Interviewer: The target is a type II toxin-antitoxin system RelE/ParE family toxin from a Chloroflexota bacterium.

Target sequence: MPTQVDSSEAFDKESRRLNRRFPSLEAEIDRLTTQLEQDARPGVKLAGIGYEAYKVRLPNRSARRGKSGGFRVIYQEKSGRLVLLLLLYSKTERADIPNDVIIRVIEEFG

Starting nanobody sequence: QVQLQESGGGLVQAGGSLRLSCAASGNISNINDMGWYRQAPGKEREFVAAILLTDLTVYADSVKGRFTISRDNAKNTVYLQMNSLKPEDTAVYYCASSSLDYWGQGTQVTVSS

Here is the predicted structure of the unmutated complex.
Amino acid sequence: MPTQVDSSEAFDKESRRLNRRFPSLEAEIDRLTTQLEQDARPGVKLAGIGYEAYKVRLPNRSARRGKSGGFRVIYQEKSGRLVLLLLLYSKTERADIPNDVIIRVIEEFG
Amino acid sequence: QVQLQESGGGLVQAGGSLRLSCAASGNISNINDMGWYRQAPGKEREFVAAILLTDLTVYADSVKGRFTISRDNAKNTVYLQMNSLKPEDTAVYYCASSSLDYWGQGTQVTVSS
Repeated sequence: MPTQVDSSEAFDKESRRLNRRFPSLEAEIDRLTTQLEQDARPGVKLAGIGYEAYKVRLPNRSARRGKSGGFRVIYQEKSGRLVLLLLLYSKTERADIPNDVIIRVIEEFG
Repeated sequence: QVQLQESGGGLVQAGGSLRLSCAASGNISNINDMGWYRQAPGKEREFVAAILLTDLTVYADSVKGRFTISRDNAKNTVYLQMNSLKPEDTAVYYCASSSLDYWGQGTQVTVSS
């Protein structure tokens, strides 16, 4: 069976907000979803947090060159064949989320 | 440079309430997410609550249902409403940026039985 990809409410809310400003983001999320459904796990695995979670960078193809650090997605591989898109954020708006905060988000919403 | 200033601590009886404030000042354009941590005597500092992104809130299990974090963007202030306080909530409470690069000086909360 192909891997099922779901998204958290927090992810969906940020996706709607960021897509209004950066319309190319939808295509990047679609590309990521396709990779995950095909069992690729792009990005960097988060070490030492006790969960199978990854941080992946998506380019901001709506922004002018040199103006954006792109987007970050945190996703978690749940048991079985389920991946949850947990968090989405713009690096131009904020610093990376530290691992100890990511753990809390996973425990609350994962 | 960012300065974080906590206020609202004090002495309260068990079952009571307190509201902590954390005011941010300085070059705050890169401070989007804030959290509260606490440290009791002889214990390590522990996570209490954070407010992230647009309005995502997360809590330590020990305070869930009793504490509420909120944010007033117009005042650059984050609040921690603490209800149903217990003696084990006694600690110095610190606000911090989510990156943990900036910390306040702390405010003492003491819950008497």

Designer: Every structure and outcome here is a computed prediction, unchecked by experiment.

Interviewer: Numbering sequentially along each chain, what would you anticipate from changing the binder's aspartate 55 to serine, leucine 56 to asparagine and serine 98 to aspartate?

Designer: A large predicted decline, with no reliable pose. In CDR2, Asp55 forms a salt bridge with target Lys13, while Leu56 rests against target Ala10, Val105 and Phe109. Removing both the charge and the hydrophobic side chain plausibly undermines that loop. The starting design remains the parent.

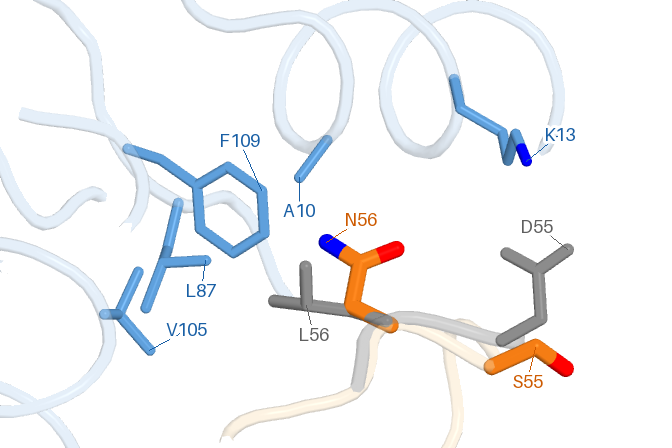
Leucine 56 to asparagine and aspartate 55 to serine near target Lys13, Val105 and Phe109, overlaid on the parent's pose, with old side chains gray, new ones orange and target residues blue. Throughout, dashed lines are the polar contacts of just the one model drawn; the text counts only contacts that most of the models share.

Interviewer: Do asparagine 32 to isoleucine and leucine 100 to asparagine tighten or loosen the complex?

Designer: They loosen it greatly in the model, leaving its arrangement uncertain. Isoleucine cannot make Asn32's hydrogen bond to the target's Glu93 backbone. Binder Leu100 has no stable contact to lose, though either mutation could be responsible.

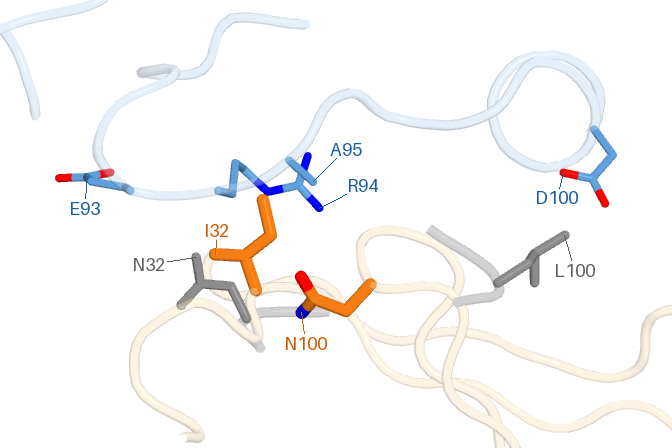
Asparagine 32 to isoleucine and leucine 100 to asparagine near target Glu93 and Asp100, overlaid on the parent's pose.

Interviewer: Say we change leucine 52 to tryptophan and leucine 53 to tyrosine. Gain, loss or no real change?

Designer: A heavy predicted loss, without a dependable pose. Leu52 touches target Val101, and Leu53 touches target Glu14 and Arg94. Two aromatic rings may be too bulky there.

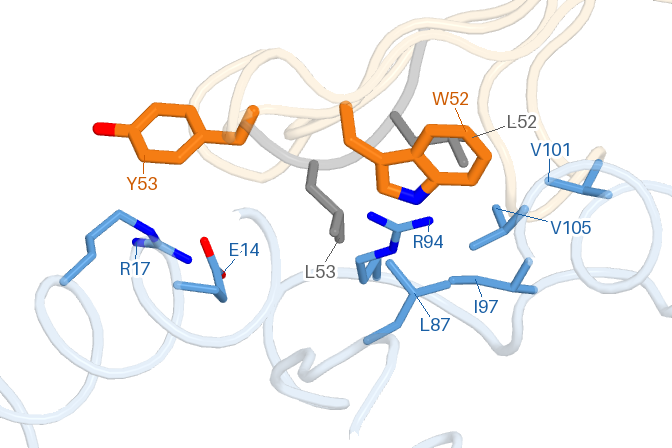
Leucine 52 to tryptophan and leucine 53 to tyrosine near target Glu14, Arg94 and Val101.

Interviewer: Would asparagine 30 to aspartate, aspartate 33 to tryptophan and serine 99 to asparagine help engagement?

Designer: Yes, they should help, and this variant becomes the parent. In CDR1, Trp33 gives up a salt bridge with target Arg94 but covers target Ile97, Pro98 and Val101 and hydrogen-bonds to the Asp96 backbone. A large ring with a hydrogen-bond donor seems suited to that patch. The credit may be shared: Asn99 now meets target Asp96, Asp30 grazes the same loop, and binder Asn32 finds new backbone partners.

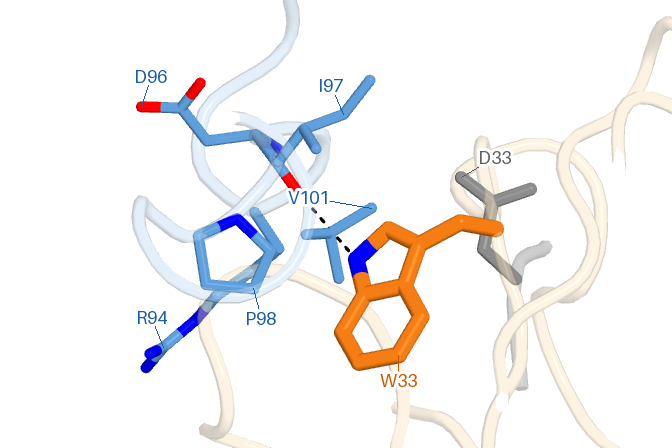
Aspartate 33 to tryptophan beside target Asp96, Ile97, Pro98 and Val101.

Interviewer: Do leucine 53 to isoleucine and leucine 56 to asparagine disrupt association?

Designer: Yes, predicted association weakens, so the parent stays. Binder position 53 makes only glancing contact either way. Asn56 touches target Ala10 and Phe109 but loses Val105, and a polar amide probably suits this hydrophobic surface poorly. Binder Trp33 also loses its hydrogen bond.

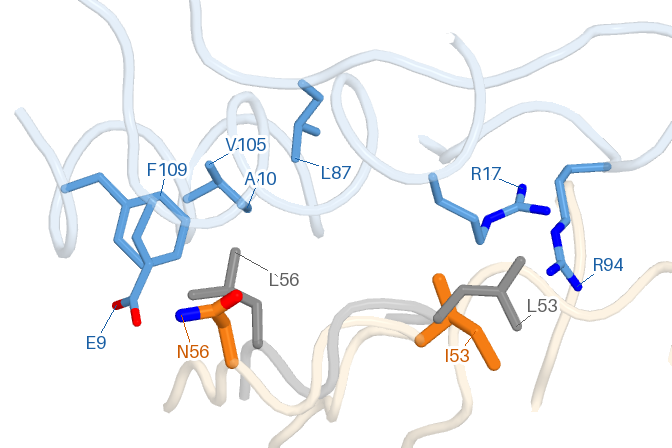
Leucine 56 to asparagine and leucine 53 to isoleucine near target Arg94, Val105 and Phe109.

Interviewer: What would you anticipate from asparagine 32 to valine with threonine 54 to glutamate?

Designer: A large predicted improvement, giving a new parent. Val32 gives up hydrogen bonds to the backbone of target Ser90 and Ala95 and nestles against Tyr89, Ala95 and Ile97. That nonpolar fit is the likelier explanation, since Glu54 loses a backbone hydrogen bond to target Lys13 and sits near the like-charged Glu14, but neither mutation appears alone.

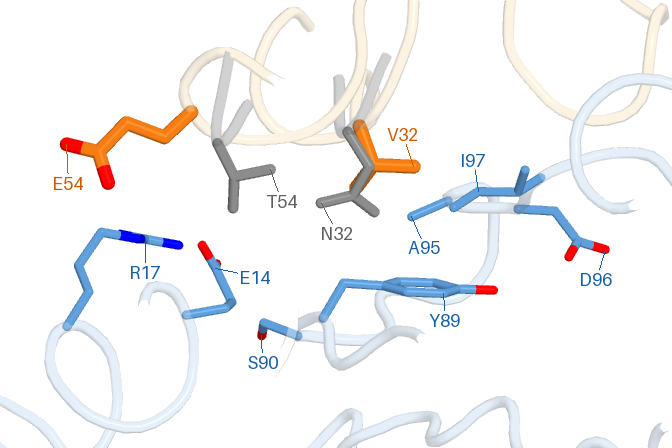
Asparagine 32 to valine and threonine 54 to glutamate near target Glu14, Tyr89, Ala95 and Ile97.

Interviewer: Do leucine 56 to tyrosine, serine 98 to glycine and leucine 100 to tyrosine tighten or loosen things?

Designer: The modelled complex loosens sharply. Tyr56 keeps leucine's partners, and Tyr100 even adds a hydrogen bond to target Asp100. However, Gly98 loses serine's bond to the target's Arg94 backbone, and binder Val58 leaves target Phe109. Those losses may contribute, without clearly explaining so large a drop.

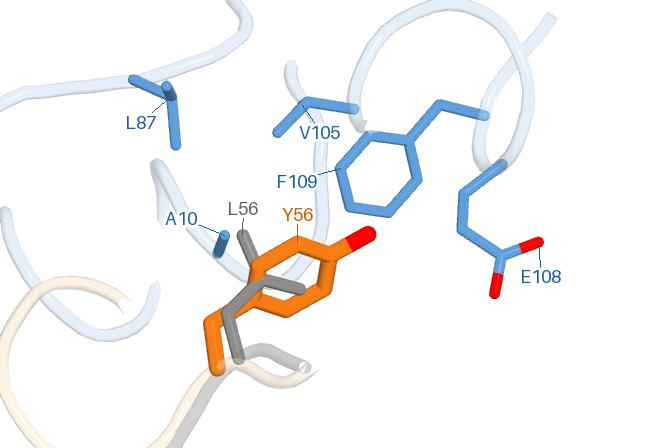
Leucine 56 to tyrosine beside target Ala10, Val105 and Phe109.

Interviewer: Valine 32 to alanine and valine 58 to alanine: gain or loss?

Designer: A large predicted loss, with no trustworthy pose. Val32 lies against target Tyr89, Ala95 and Ile97, and Val58 against target Arg104, Val105 and Phe109. Alanine probably leaves gaps at both sites.

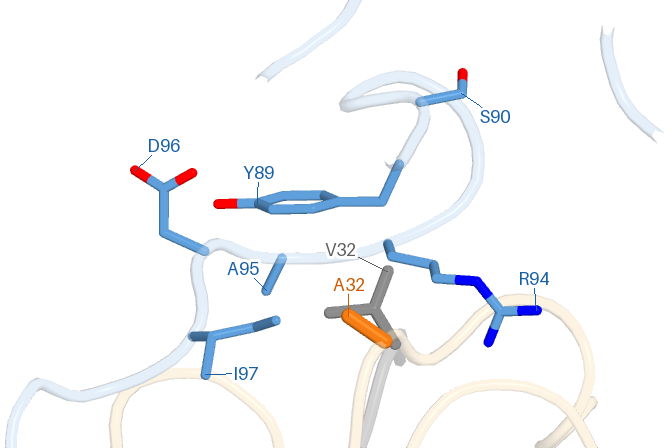
Valine 32 to alanine beside target Tyr89, Ala95 and Ile97.

Interviewer: Would alanine 50 to aspartate and leucine 56 to valine help?

Designer: No, they should hinder engagement badly, and the pose becomes uncertain. Ala50 just brushes target Val101, so aspartate may put a charge against a nonpolar surface. Valine may also be too short to span Leu56's target patch.

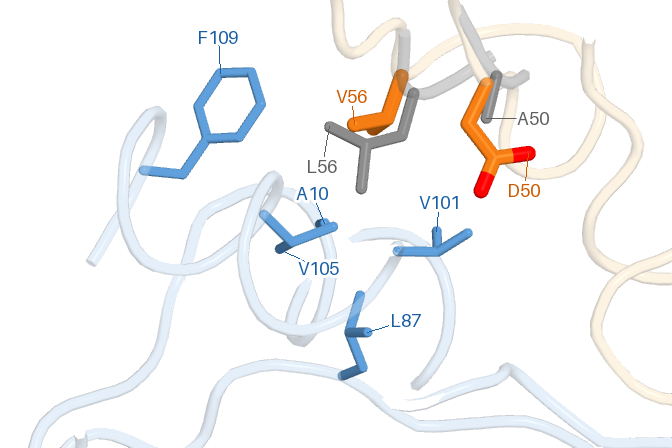
Leucine 56 to valine and alanine 50 to aspartate near target Val101, Val105 and Phe109, overlaid on the parent's pose.

Interviewer: Do aspartate 55 to leucine, serine 98 to threonine and tyrosine 102 to leucine disrupt association?

Designer: Yes, severely in the model. Leu55 touches target Lys13 but cannot form a salt bridge. In CDR3, Ser98 and Tyr102 both lose their hydrogen bonds to target Arg94, with Thr98 resting on Ala95 instead. Packing apparently fails to replace these polar links.

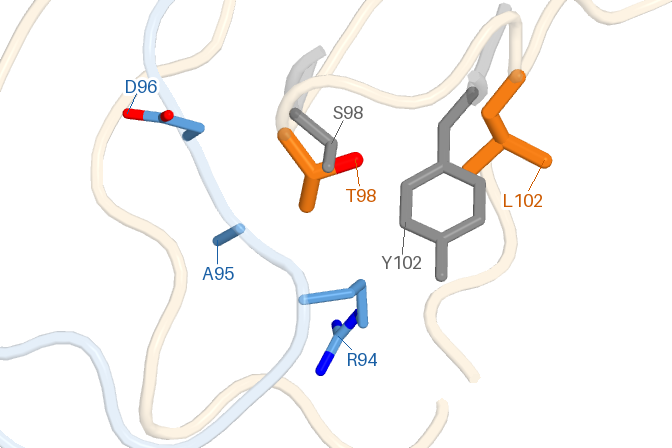
Serine 98 to threonine and tyrosine 102 to leucine near target Arg94 and Ala95.

Interviewer: What do you expect from leucine 53 to isoleucine, aspartate 55 to lysine and serine 98 to glycine?

Designer: A steep predicted decline, and the binder shifts. Lys55 puts a positive charge where aspartate pairs with target Lys13, which may repel it. Neither Lys55 nor Gly98 holds a lasting contact, and position 53 leaves target Tyr89, only skimming Phe109.

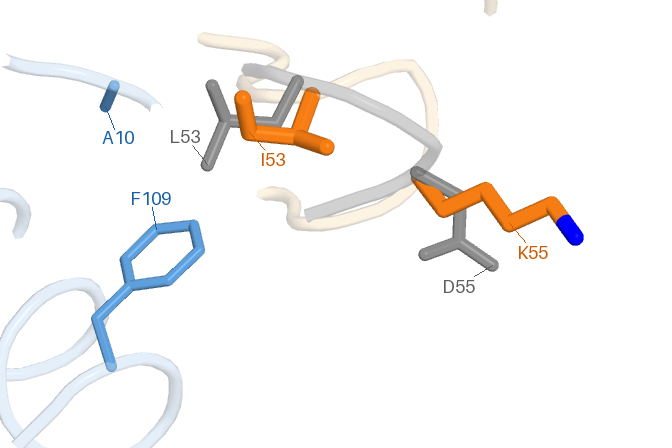
Leucine 53 to isoleucine and aspartate 55 to lysine near target Ala10 and Phe109, with the parent overlaid on the new pose.

Interviewer: Is the complex tighter or looser with tryptophan 33 to valine and leucine 100 to tyrosine?

Designer: Looser, by prediction. Val33 still touches target Ile97, Pro98 and Val101 but cannot bond to the Asp96 backbone, suggesting tryptophan offers more than hydrophobic contact. Tyr100 stays on target Pro98, while binder Asp30 loses target Thr92 and Arg94.

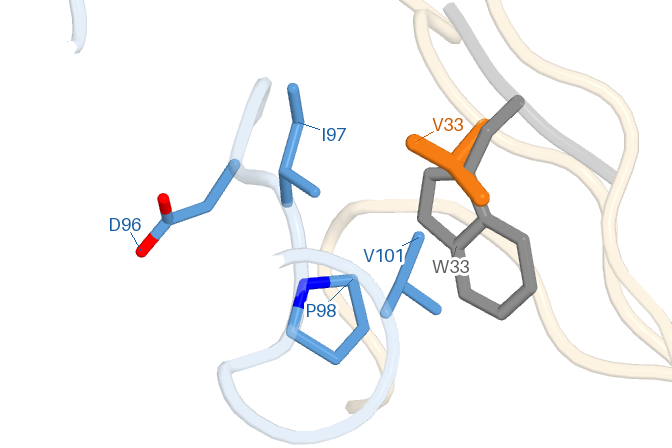
Tryptophan 33 to valine beside target Asp96, Ile97, Pro98 and Val101.

Interviewer: Say we combine leucine 52 to phenylalanine, leucine 56 to tyrosine and leucine 100 to glycine. Gain or loss?

Designer: A major predicted loss, with no convincing pose. Leu52 sits against target Ile97, Val101 and Val105, close to Leu56's patch, so two rings may crowd the interface. Glycine also removes the side chain covering target Pro98.

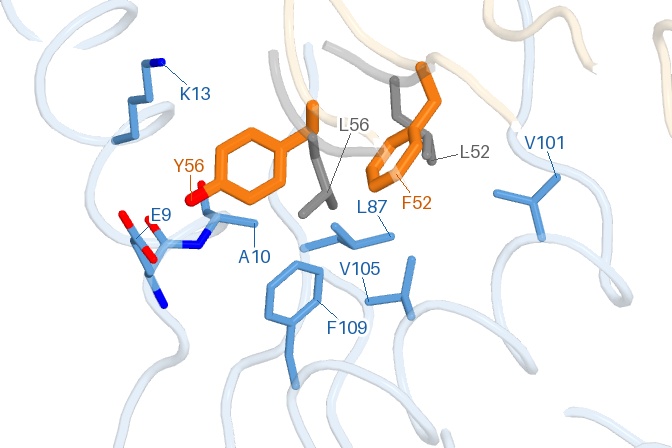
Leucine 56 to tyrosine and leucine 52 to phenylalanine near target Val101, Val105 and Phe109.

Interviewer: Would leucine 56 to glycine and valine 58 to arginine help?

Designer: No, they should hinder binding greatly, and no clear pose emerges. Both parent residues cover target Val105 and Phe109. Glycine strips away part of that cover, while arginine would bring a positive charge near target Arg104.

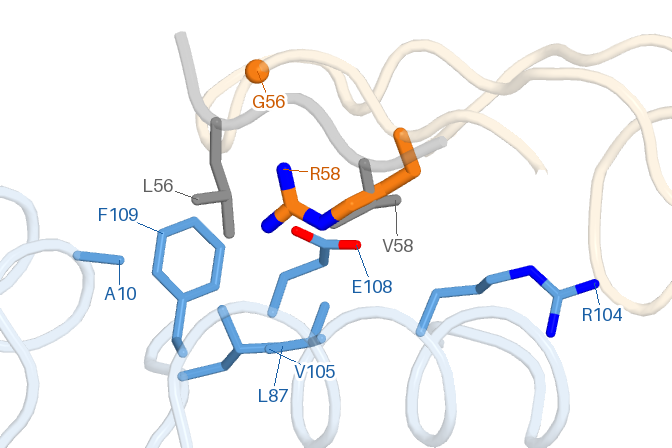
Valine 58 to arginine and leucine 56 to glycine near target Arg104, Val105 and Phe109.

Interviewer: Do aspartate 30 to serine, tryptophan 33 to phenylalanine and serine 98 to glycine disrupt association?

Designer: Yes, modelled association is weaker. Ser30 keeps the hydrogen bond to target Thr92 but loses contact with Arg94. Phe33 loses target Ile97, and neither it nor Gly98 retains its predecessor's bond to the target backbone, which plausibly contributes.

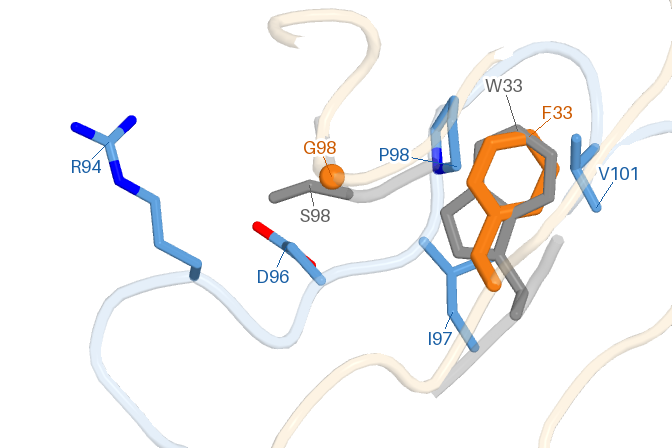
Tryptophan 33 to phenylalanine and serine 98 to glycine along target Arg94, Asp96, Ile97 and Pro98.

Interviewer: What would you anticipate from leucine 52 to serine, leucine 56 to tryptophan and serine 98 to leucine?

Designer: A large predicted decline, with the pose unresolved. Serine removes nonpolar surface facing target Ile97, Val101 and Val105, tryptophan may overfill the space by Phe109, and leucine lacks the hydroxyl that bonds to the Arg94 backbone. Any of these could matter.

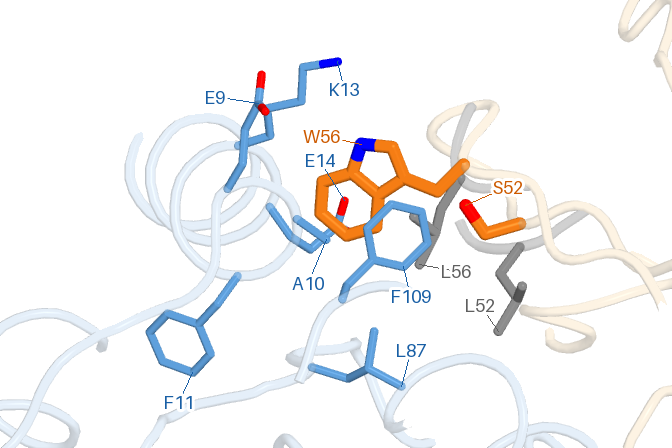
Leucine 56 to tryptophan and leucine 52 to serine near target Ala10, Leu87 and Phe109, overlaid on the parent's pose.

Interviewer: Do asparagine 27 to lysine, serine 29 to aspartate and leucine 52 to valine tighten or loosen the complex?

Designer: They tighten it in the model, making this the new parent. Val52 trades target Ile97, Val101 and Val105 for Leu87, and binder Glu54 no longer sits close to target Glu14, perhaps easing repulsion. Lys27 has no persistent contact and Asp29 only grazes the target, so the source of the gain is uncertain.

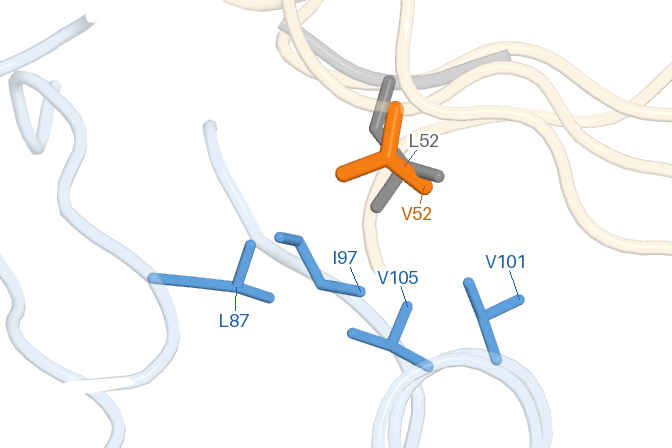
Leucine 52 to valine among target Leu87, Ile97, Val101 and Val105.

Interviewer: Aspartate 30 to asparagine, valine 32 to asparagine and tryptophan 33 to phenylalanine: gain or loss?

Designer: A large predicted loss. Asn32 regains hydrogen bonds to the backbone of target Ser90 and Ala95, but Asn30 loses the bond to target Thr92 and Phe33 the one to Asp96. Binder Tyr37 and Ser98 lose theirs too, suggesting that changes in CDR1 unsettle the wider interface.

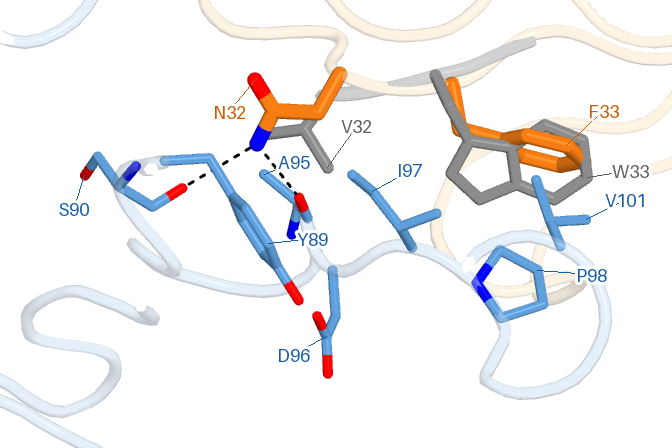
Valine 32 to asparagine and tryptophan 33 to phenylalanine near target Tyr89, Ser90, Ala95 and Asp96.

Interviewer: Which design is best overall?

Designer: That same parent, predicted to bind far better than the start, with a confidently modelled interface. Its mutations leave Lys27, Asp29, Asp30, Val32, Trp33, Val52, Glu54 and Asn99 in the binder.

Final sequence: QVQLQESGGGLVQAGGSLRLSCAASGKIDDIVWMGWYRQAPGKEREFVAAIVLEDLTVYADSVKGRFTISRDNAKNTVYLQMNSLKPEDTAVYYCASSNLDYWGQGTQVTVSS

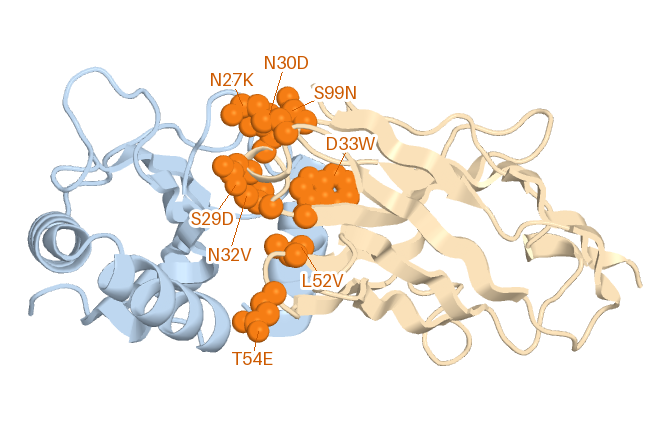
The final complex, with the target pale blue, the binder pale orange and side chains that differ from the start as orange spheres.

Interviewer: What does this target want from a binder?

Designer: The predictions favor hydrophobic contact in two regions. Binder Val32 and Trp33 cover the target from Tyr89 to Val101, with tryptophan also bonding to the Asp96 backbone. Binder Leu56 and Val58 cover target Val105 and Phe109, with a compact Val52 against Leu87.

Around these, they favor polar partners: binder Asp30 for target Thr92, Ser98 for the Arg94 backbone, Tyr37 for Asp100, Glu54 and Asp55 for Lys13, and Lys64 for Glu108.

They disfavor variants that put an aromatic ring at binder position 52, replace Leu56 or Val58, remove the negative charge at 55, or sacrifice the hydrogen bonds of Trp33 and Ser98. Because the mutations come in groups, each of these preferences is an inference.